Nanobody edits at the helix and strand face of a Nocardia Roadblock/LAMTOR2 domain

The binder covers a face of the target built from a helix and neighboring strands. At its center is a greasy patch formed by W4, L16, L20, L109 and V111. Acidic residues flank it: D17, D21 and E28 on the helical side, E113 and E118 on the strands. R5 and R116 add positive charge, and the stretch from V124 to L127 forms a rim of exposed backbone and small greasy side chains. The target is a Roadblock/LAMTOR2 domain-containing protein from Nocardia, and the binder is a nanobody. Both chains are numbered sequentially.

Target sequence: MVAWRETASDLAQSDLDGLLDEALTVAEQRLTEHGQLVPFGLVVDRKGTTQLITAEAAGATQSLALGTAAIGAMRSRIRAAALVVDVRLPDTGGDGVEVFLEHAEGIALTVLEPYRLEGENLSVSPLEASTAQRRIWR

Starting binder sequence: QVQLQESGGGLVQAGGSLRLSCAASGNTSSIHFRGWYRQAPGKEREFVAGIRGDLTSYADSVKGRFTISRDNAKNTVYLQMNSLKPEDTAVYYCAAHLRFGLDAYWGQGTQVTVSS

A model of the two together, with the target as the first chain:
Amino acid sequence: MVAWRETASDLAQSDLDGLLDEALTVAEQRLTEHGQLVPFGLVVDRKGTTQLITAEAAGATQSLALGTAAIGAMRSRIRAAALVVDVRLPDTGGDGVEVFLEHAEGIALTVLEPYRLEGENLSVSPLEASTAQRRIWR
Amino acid sequence: QVQLQESGGGLVQAGGSLRLSCAASGNTSSIHFRGWYRQAPGKEREFVAGIRGDLTSYADSVKGRFTISRDNAKNTVYLQMNSLKPEDTAVYYCAAHLRFGLDAYWGQGTQVTVSS
């Protein structure tokens, strides 16, 4: 599972670390400012510049599908991507920020940041990650 | 590799205060989330408080009494424990959680004993 760091290039590790950090920053800002997380994507172009991609649909599944298609249309111009949605956690009844990440080198991950939002007060828990199916670079 | 060194535990009367410290060394740039956990005899380890950037989190049982803070120049996090109760008696562990849910690094633990 976490073995991807042992085999990933330094570039892929840096790209995914940076994407995760930016994805969480944007998500946390949207939660604190608006009380909700509007789905979005991020891409890293071939020069290493990160760009925001609109990926909002009626729910998390549809937003992931919309974002995957939009990012897939860009795959020759980018080297990494993330899709960010708000999810319900069935075990706790709480919420989480779910970040799907994929790198052109063949790495795909899902990262979960459990959170609690009480008014404008956001608190977060340690990340949980797993490998994911590739969706963009097959 | 990250090493964590805890300090500040001890014996204190109920209602008293202690300040725990956790200094991190090694590859500290990989740390995503710093936390404090505690384990009383015969119980599972439980989350107490955590910090990432400006975001802090607390277990309900310690809110309003405990404060987590950090000093990035020293790579150290602190747990200020006020209004201590006998039920706070436990071994307290600091933890460093990495990005992507990698295994956390743990300190050796420091005993806190709150006498009635």
């Amino acid at each position: 599972m976490v073995a991807w760091r042992e085999t990933a290039s330094d570039l892929a590790q840096s790209d995914l670390d940076g994407l995760l950090d930016e994805a969480l920053t944007v998500a946390e800002q949207r939660l604190t400012e608006h009380g909700q997380l509007v789905p979005f994507g991020l891409v890293v172009d071939r020069k290493g510049t990160t760009q925001l991609i609109t990926a909002e649909a009626a729910g998390a599944t549809q937003s992931l599908a919309l974002g995957t298609a939009a990012i897939g249309a860009m795959r020759s111009r980018i080297r990494a991507a993330a899709l960010v949605v708000d999810v319900r956690l069935p075990d706790t009844g709480g919420d989480g920020v779910e970040v799907f990440l994929e790198h052109a080198e063949g790495i795909a991950l899902t990262v979960l940041e459990p959170y609690r939002l009480e008014g404008e007060n956001l608190s977060v828990s340690p990340l949980e990650a797993s490998t994911a199916q590739r969706r963009i670079w097959r | 590799q990250v090493q964590l060194q805890e300090s500040g535990g001890g014996l204190v009367q109920a209602g008293g205060s202690l300040r725990l410290s956790c200094a991190a060394s090694g590859n500290t740039s990989s740390i995503h989330f710093r936390g404090w956990y505690r384990q009383a005899p015969g119980k599972e380890r439980e989350f107490v408080a955590g910090i990432r950037g400006d975001l802090t989190s607390y277990a309900d049982s310690v809110k309003g009494r405990f404060t987590i803070s950090r000093d990035n120049a020293k790579n150290t996090v602190y747990l200020q424990m006020n209004s201590l109760k006998p039920e706070d008696t436990a071994v307290y562990y600091c933890a460093a959680h990495l990005r992507f849910g990698l295994d956390a690094y743990w300190g050796q633990g420091t005993q806190v004993t709150v006498s009635s």

The structures and the binding effects described here are computed; plausible as they may be, none has been measured.

In the starting design, binder F100 in CDR3 filled the greasy patch, while R99 beside it paired with target D21. R52 in CDR2 formed salt bridges with E28 and E113. F33 in CDR1 and L55 in CDR2 covered the rim around V124, and framework residues D60 and K63 paired with R116 and E118. This design was the first parent.

The first candidate carried F33M/T56S. F33 packed against target V124, S125 and P126, while T56, in CDR2, only brushed L122 and S123. The candidate was predicted to bind more weakly, so the parent stayed. M33 and S56 kept the contacts of the residues they replaced, but K63 lost its salt bridge with E118. That loss may have contributed, though the contacts at the edited positions do not explain the result.

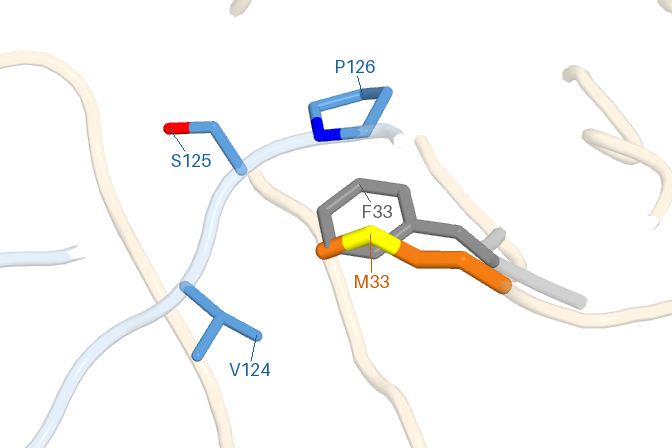
The F33M edit near target V124, S125 and P126, with the old side chain in gray, the new one in orange and target residues in blue. Each close-up shows one of several predicted models, with close polar atoms joined by dashes; some don't hold up in repeat predictions, and the text doesn't count them.

Next came L55N/T56Q, two neighboring edits in CDR2. L55 packed on target E28, L122 and V124; T56 sat lightly against L122 and S123. This candidate ranked lower than the parent and was set aside. N55 gained a hydrogen bond to E28 but no longer packed on V124, and the backbone at Q56 bonded to S123. Swapping a greasy side chain for a polar one at 55 probably cost more than the new bonds returned, although T56Q may have played a part.

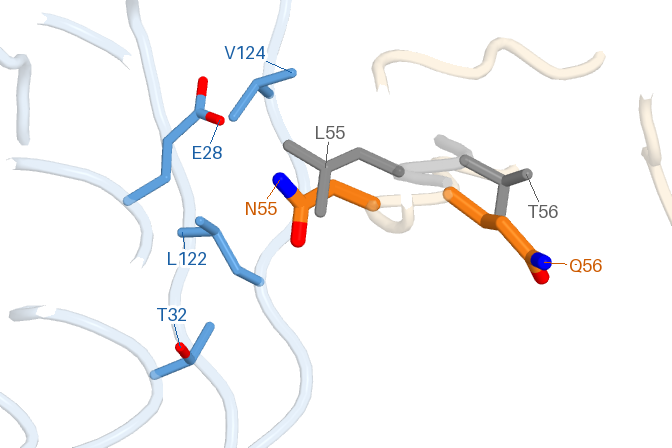
The L55N and T56Q edits near target E28, T32, L122 and V124.

L55R/L102F paired CDR2 with CDR3. L55 had the contacts just described, and L102 packed on target V2. The pair was predicted to be neutral, and the parent was kept. R55 formed a salt bridge with E28 but gave up V124, while F102 spread over M1, W4, L109, A129 and S130. R99 also came close to R5, and that repulsion between like charges may have offset some of the gains.

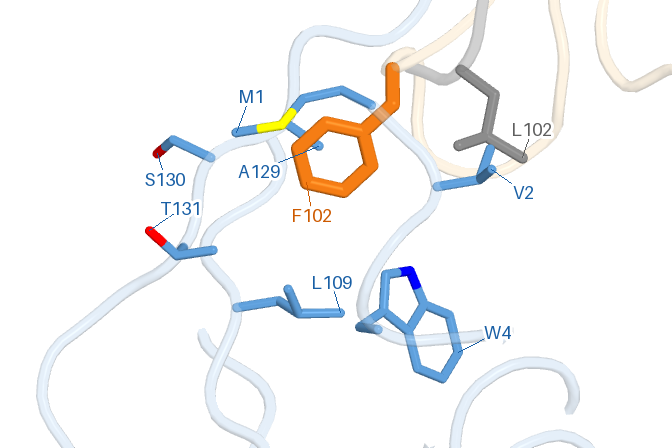
The L102F edit near target M1, V2, W4, L109, A129, S130 and T131.

The I31V/R99A candidate changed CDR1 and CDR3. I31 had no steady contact with the target, whereas R99 packed on D17 and made a salt bridge with D21. The pair was predicted to weaken binding by a large margin and was rejected. V31 still had no steady contact, and A99 only grazed L20, L127 and A129. Losing a long, positive side chain beside two acids is the likelier cause, though the edits were not tested apart.

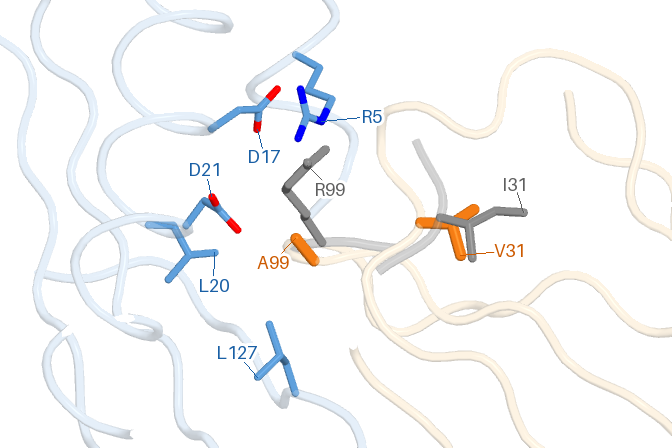
The I31V and R99A edits near target R5, D17, L20, D21 and L127.

F33Y/L102N returned to two positions already tried. F33 packed on V124, S125 and P126, and L102 on V2. This candidate was expected to be a stronger binder and became the new parent. Y33 kept all the packing of F33 and added a hydrogen bond to the backbone of V124, while N102 merely skimmed M1 and A129. The added polar group on Y33 may have helped, but the share owed to each edit is unknown.

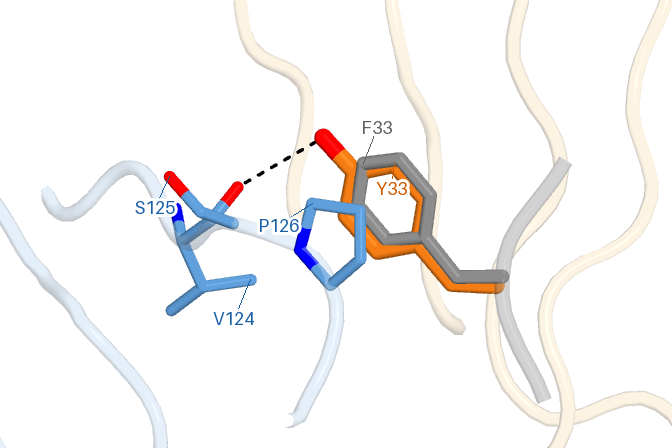
The F33Y edit near target V124, S125 and P126.

From that parent, Y33E/G101Y was tried. Y33 had its packing and its bond to the V124 backbone; G101, in CDR3, lay lightly against V2. The pair ranked level with the parent, which was retained. E33 kept only a faint touch on P126, while Y101 packed on V2 and the backbone at R99 bonded to R5. Those gains may have made up for the loss at 33, but the contacts do not settle it.

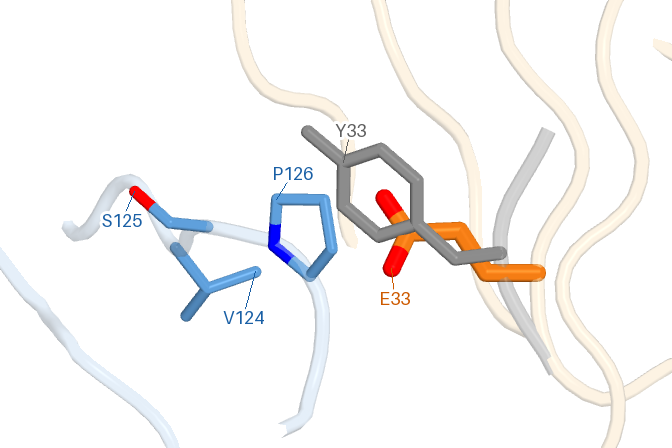
The Y33E edit near target V124, S125 and P126.

R34M/L55I followed. R34, in CDR1, had no steady contact with the target, and L55 packed on E28, L122 and V124. The effect was predicted to be neutral, and the parent did not change. M34 also made no steady contact, and I55 touched the same three residues as L55, as might be expected of two greasy side chains of equal size.

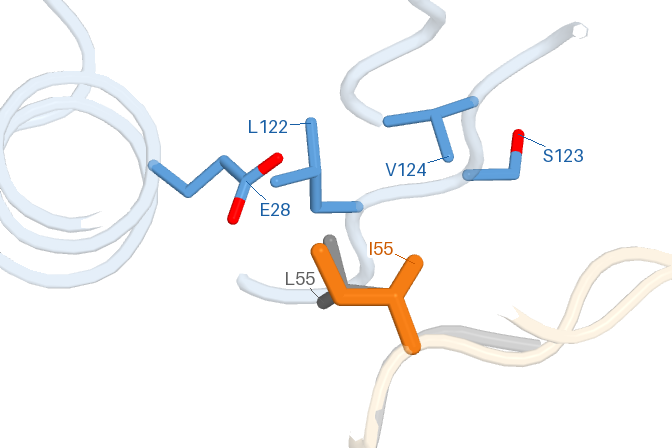
The L55I edit near target E28, L122, S123 and V124.

L55V/R99M tested a smaller greasy residue in CDR2 and an uncharged one in CDR3. L55 held its usual three contacts; R99 packed on D17, L20 and D21 and formed the salt bridge with D21. The candidate was predicted to bind about as well as the parent, which stayed in place. V55 kept all three contacts. M99 still packed on D17 and L20, and R52 picked up a salt bridge with D21. A long side chain at 99 may therefore preserve much of what matters there, even without its charge.

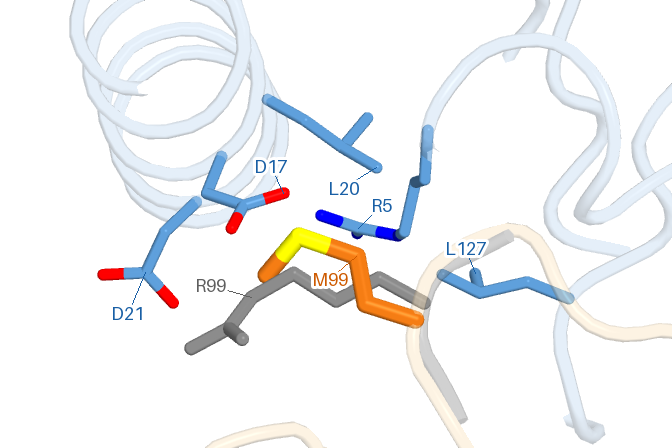
The R99M edit near target R5, D17, L20, D21 and L127.

Y33W/F100Y exchanged aromatic residues for other aromatics. Y33 bonded to the V124 backbone and packed around it, while F100 packed on W4, L16, D17, L20, L101, L109 and V111. The outcome was again neutral, with no change of parent. W33 kept the backbone bond. Y100 stayed in the greasy patch and gained hydrogen bonds to D17 and to the backbone of L16 and D17, but S57 lost its bond to the V124 backbone. Gains and losses may have roughly balanced.

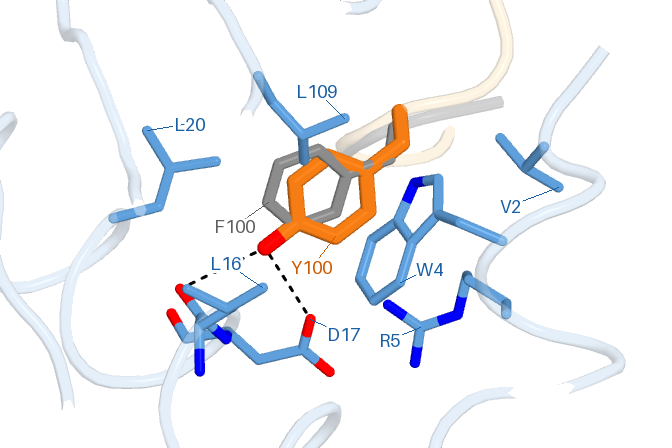
The F100Y edit near target V2, W4, R5, L16, D17, L20 and L109.

L55I came back, this time with G101E. L55 packed on E28, L122 and V124, and G101 lightly touched V2. The candidate was predicted to strengthen binding and replaced the parent. I55 reproduced the contacts of L55, and E101 packed on V2, while F100 lost its contacts with D17 and L101. These changes do not clearly account for the gain, and neither edit can be given the credit.

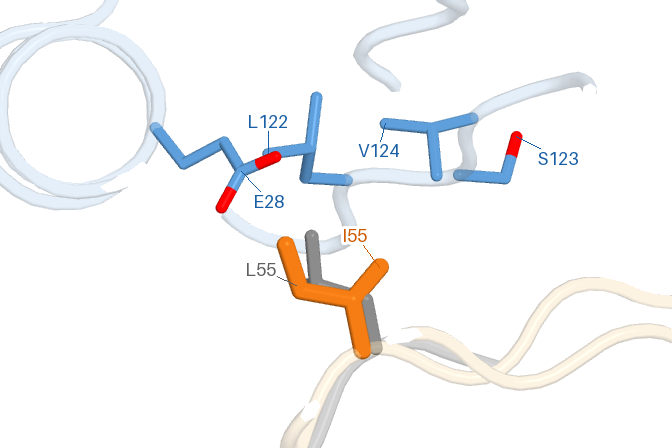
The L55I edit near target E28, L122, S123 and V124.

S57I/R99A was built on this new parent. S57, in CDR2, packed on S123 and hydrogen-bonded to the backbone of V124; R99 held D17, L20 and D21. The pair was predicted to be strongly deleterious and was dropped. I57 packed on S123 and V124 without the hydrogen bond, and A99 only grazed R5, L20 and L127. The salt bridges from D60 and K63 disappeared as well. Losing both polar anchors at the edited sites probably hurt, in unknown proportions.

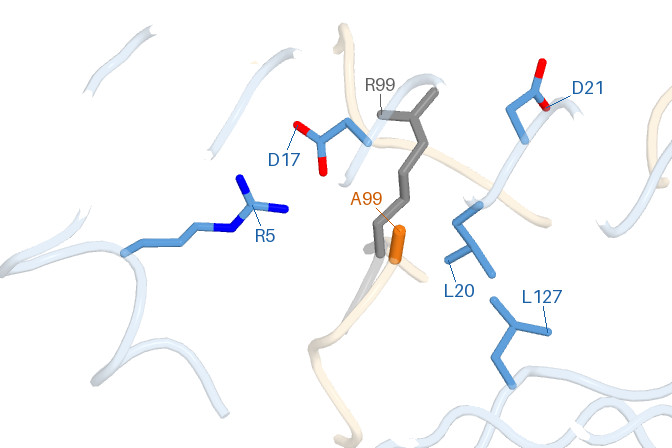
The R99A edit near target R5, D17, L20, D21 and L127.

F100L/N102H changed two CDR3 positions. F100 packed on W4, L16, L20, L109 and V111, and N102 now packed on A129 and bonded to its backbone. This candidate ranked far lower, so the parent held. L100 reached only W4, L20 and L109, and H102 made no steady contact. A smaller side chain in the greasy patch and a lost hydrogen bond could both have contributed.

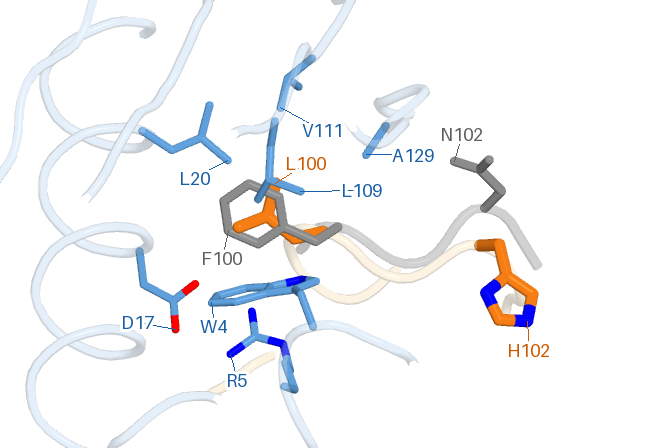
The F100L and N102H edits near target W4, R5, D17, L20, L109, V111 and A129.

Y33V/R52E came next. Y33 had its bond to V124 and its packing on the rim; R52 packed on L24 and V124 and paired with both E28 and E113. The candidate was expected to be a much weaker binder and was discarded. The model gave no trustworthy placement for it, so there are no new contacts to read. Putting a negative charge opposite two acids is a likely reason, with Y33V a possible contributor.

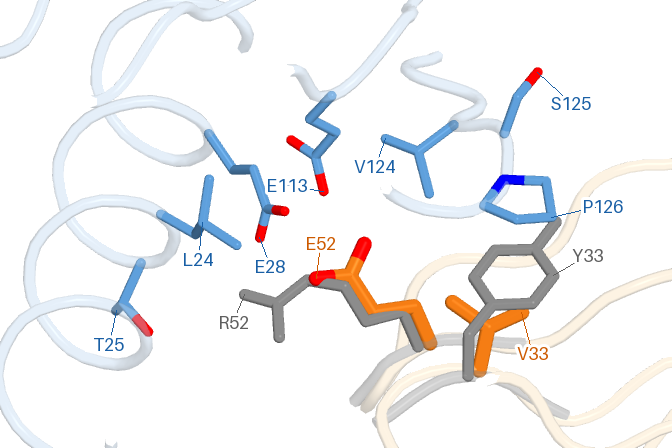
The Y33V and R52E edits near target L24, T25, E28, E113, V124, S125 and P126.

In Y58W/F100I, Y58 of CDR2 only brushed R116, while F100 filled the patch from W4 to V111. The pair was predicted to weaken binding, and the parent was kept. W58 still only brushed R116. I100 lost L16, though its backbone bonded to W4, and E101 formed a salt bridge with R5. Replacing a flat aromatic ring with a smaller side chain may have left the patch less well filled.

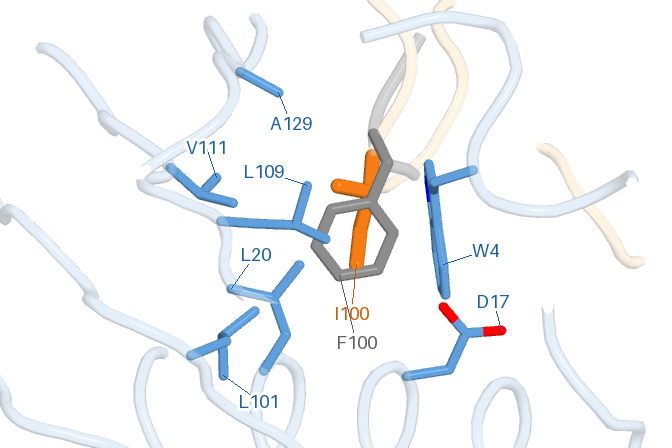
The F100I edit near target W4, D17, L20, L101, L109, V111 and A129.

T56P/Y58F stayed within CDR2, where T56 lightly touched L122 and S123 and Y58 brushed R116. It was predicted to be neutral, leaving the parent in place. P56 kept the light touch and F58 had no steady contact. I55 lost V124 and D60 lost its salt bridge with R116, yet the ranking hardly moved, which the contacts do not explain.

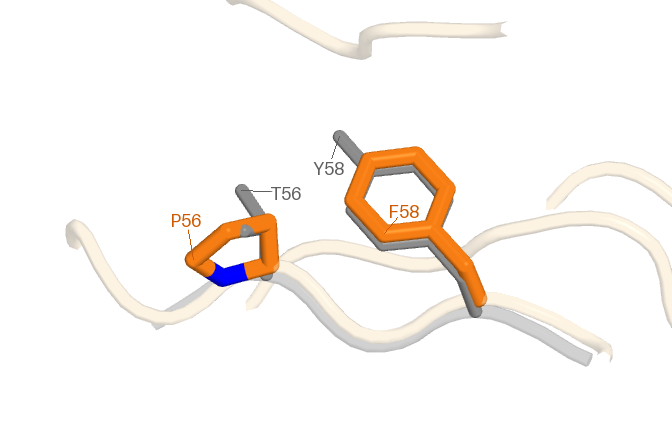
The T56P and Y58F edits, with no target residue close enough to be drawn.

R99G/F100M altered the heart of CDR3. R99 packed on D17, L20 and D21 and paired with D21; F100 occupied the greasy patch. The candidate ranked lower and was not adopted. G99 made only faint contacts, none of them with the acids. M100 still covered much of the patch, gaining D17 and L101 but losing V111. The missing charge and length at 99 probably mattered, though F100M may have as well.

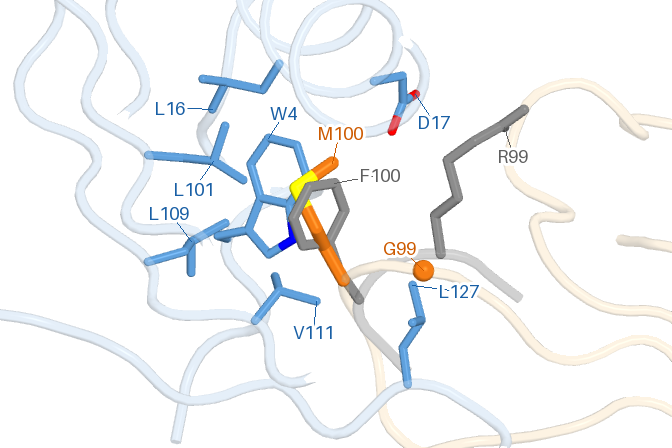
The R99G and F100M edits near target W4, L16, D17, L101, L109, V111 and L127.

With Y33L/F100H, Y33 again started with its V124 bond and rim packing, and F100 with its greasy contacts. The pair was predicted to bind more weakly and went no further. L33 kept only S125 and P126. H100 packed on and bonded to R5, losing every greasy contact F100 had made. A more polar ring probably suits this patch poorly.

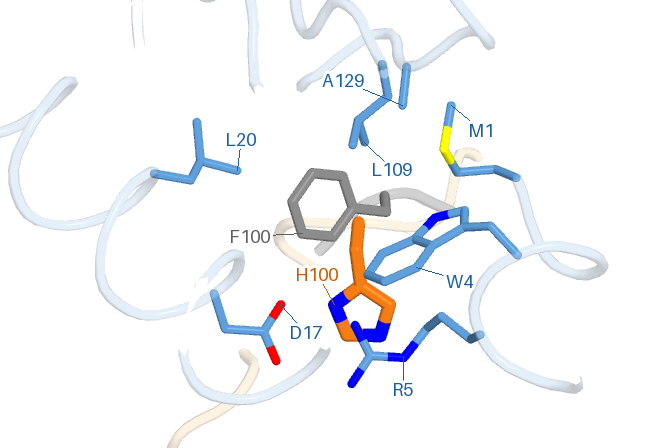
The F100H edit near target M1, W4, R5, D17, L20, L109 and A129.

The last candidate, S30R/H32Y, changed CDR1. S30 had no steady contact, and H32 packed on L127. The pair was predicted to be beneficial and was carried forward. R30 hydrogen-bonded to Q13 and packed on R5 despite the like charge, and Y32 kept L127 while bonding to its backbone. The new polar contacts may explain the gain, but the two edits were not separated.

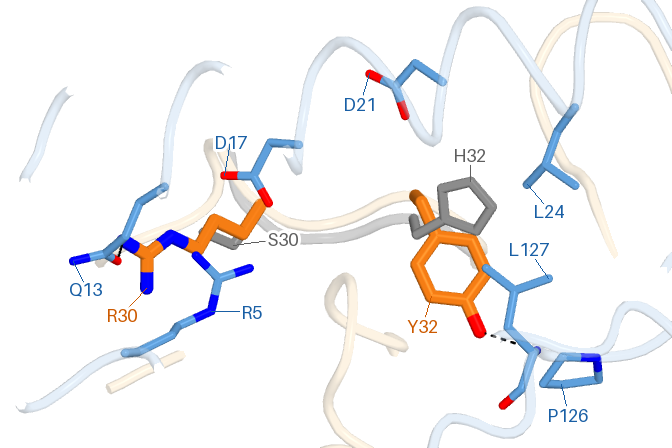
The S30R and H32Y edits near target R5, Q13, D17, D21, L24, P126 and L127.

That made S30R/H32Y, on top of the edits already carried forward, the best design overall, predicted to bind far more tightly than the starting one.

Final binder sequence: QVQLQESGGGLVQAGGSLRLSCAASGNTSRIYYRGWYRQAPGKEREFVAGIRGDITSYADSVKGRFTISRDNAKNTVYLQMNSLKPEDTAVYYCAAHLRFENDAYWGQGTQVTVSS

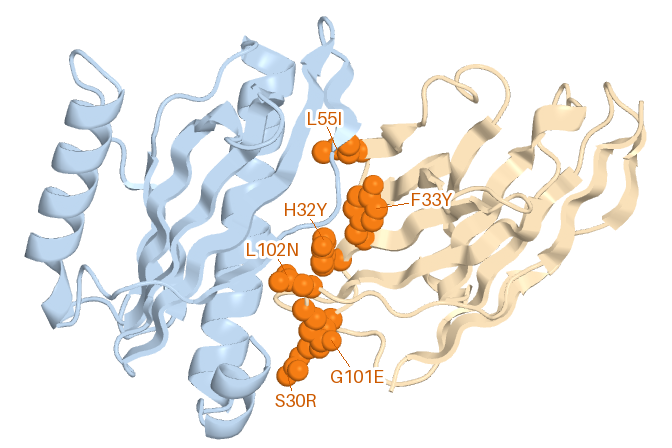
The whole final complex, with the target in pale blue, the binder in pale orange and the side chains that differ from the start as orange spheres.

For this target, the predictions favor a binder that fills the greasy patch and answers the acids around it. Position 100 carried the center and seems to want a large, mostly greasy aromatic: F100 was kept throughout and tyrosine was tolerated, whereas leucine, isoleucine, methionine and histidine all appeared in weaker pairs. Position 99 needs length, and preferably positive charge, to reach D17, L20 and D21. Methionine was tolerated, but alanine and glycine appeared only in losing pairs. At 52, a positive charge suits E28 and E113, and a negative one is best avoided, though its single test included Y33V.

The rim is more forgiving. Position 55 accepted isoleucine, valine and even arginine without a predicted loss, while asparagine came in a weaker pair. Tyrosine is a sensible choice at 33, where tryptophan and, less explicably, glutamate were also tolerated; methionine, valine and leucine sat in losing pairs. S57 is worth keeping for its bond to the V124 backbone, although its one replacement came with R99A. Asparagine at 102, glutamate at 101, arginine at 30 and tyrosine at 32 all arrived in improved pairs, so each is favored but unproven alone. D60 and K63 were never edited, and their charges match R116 and E118.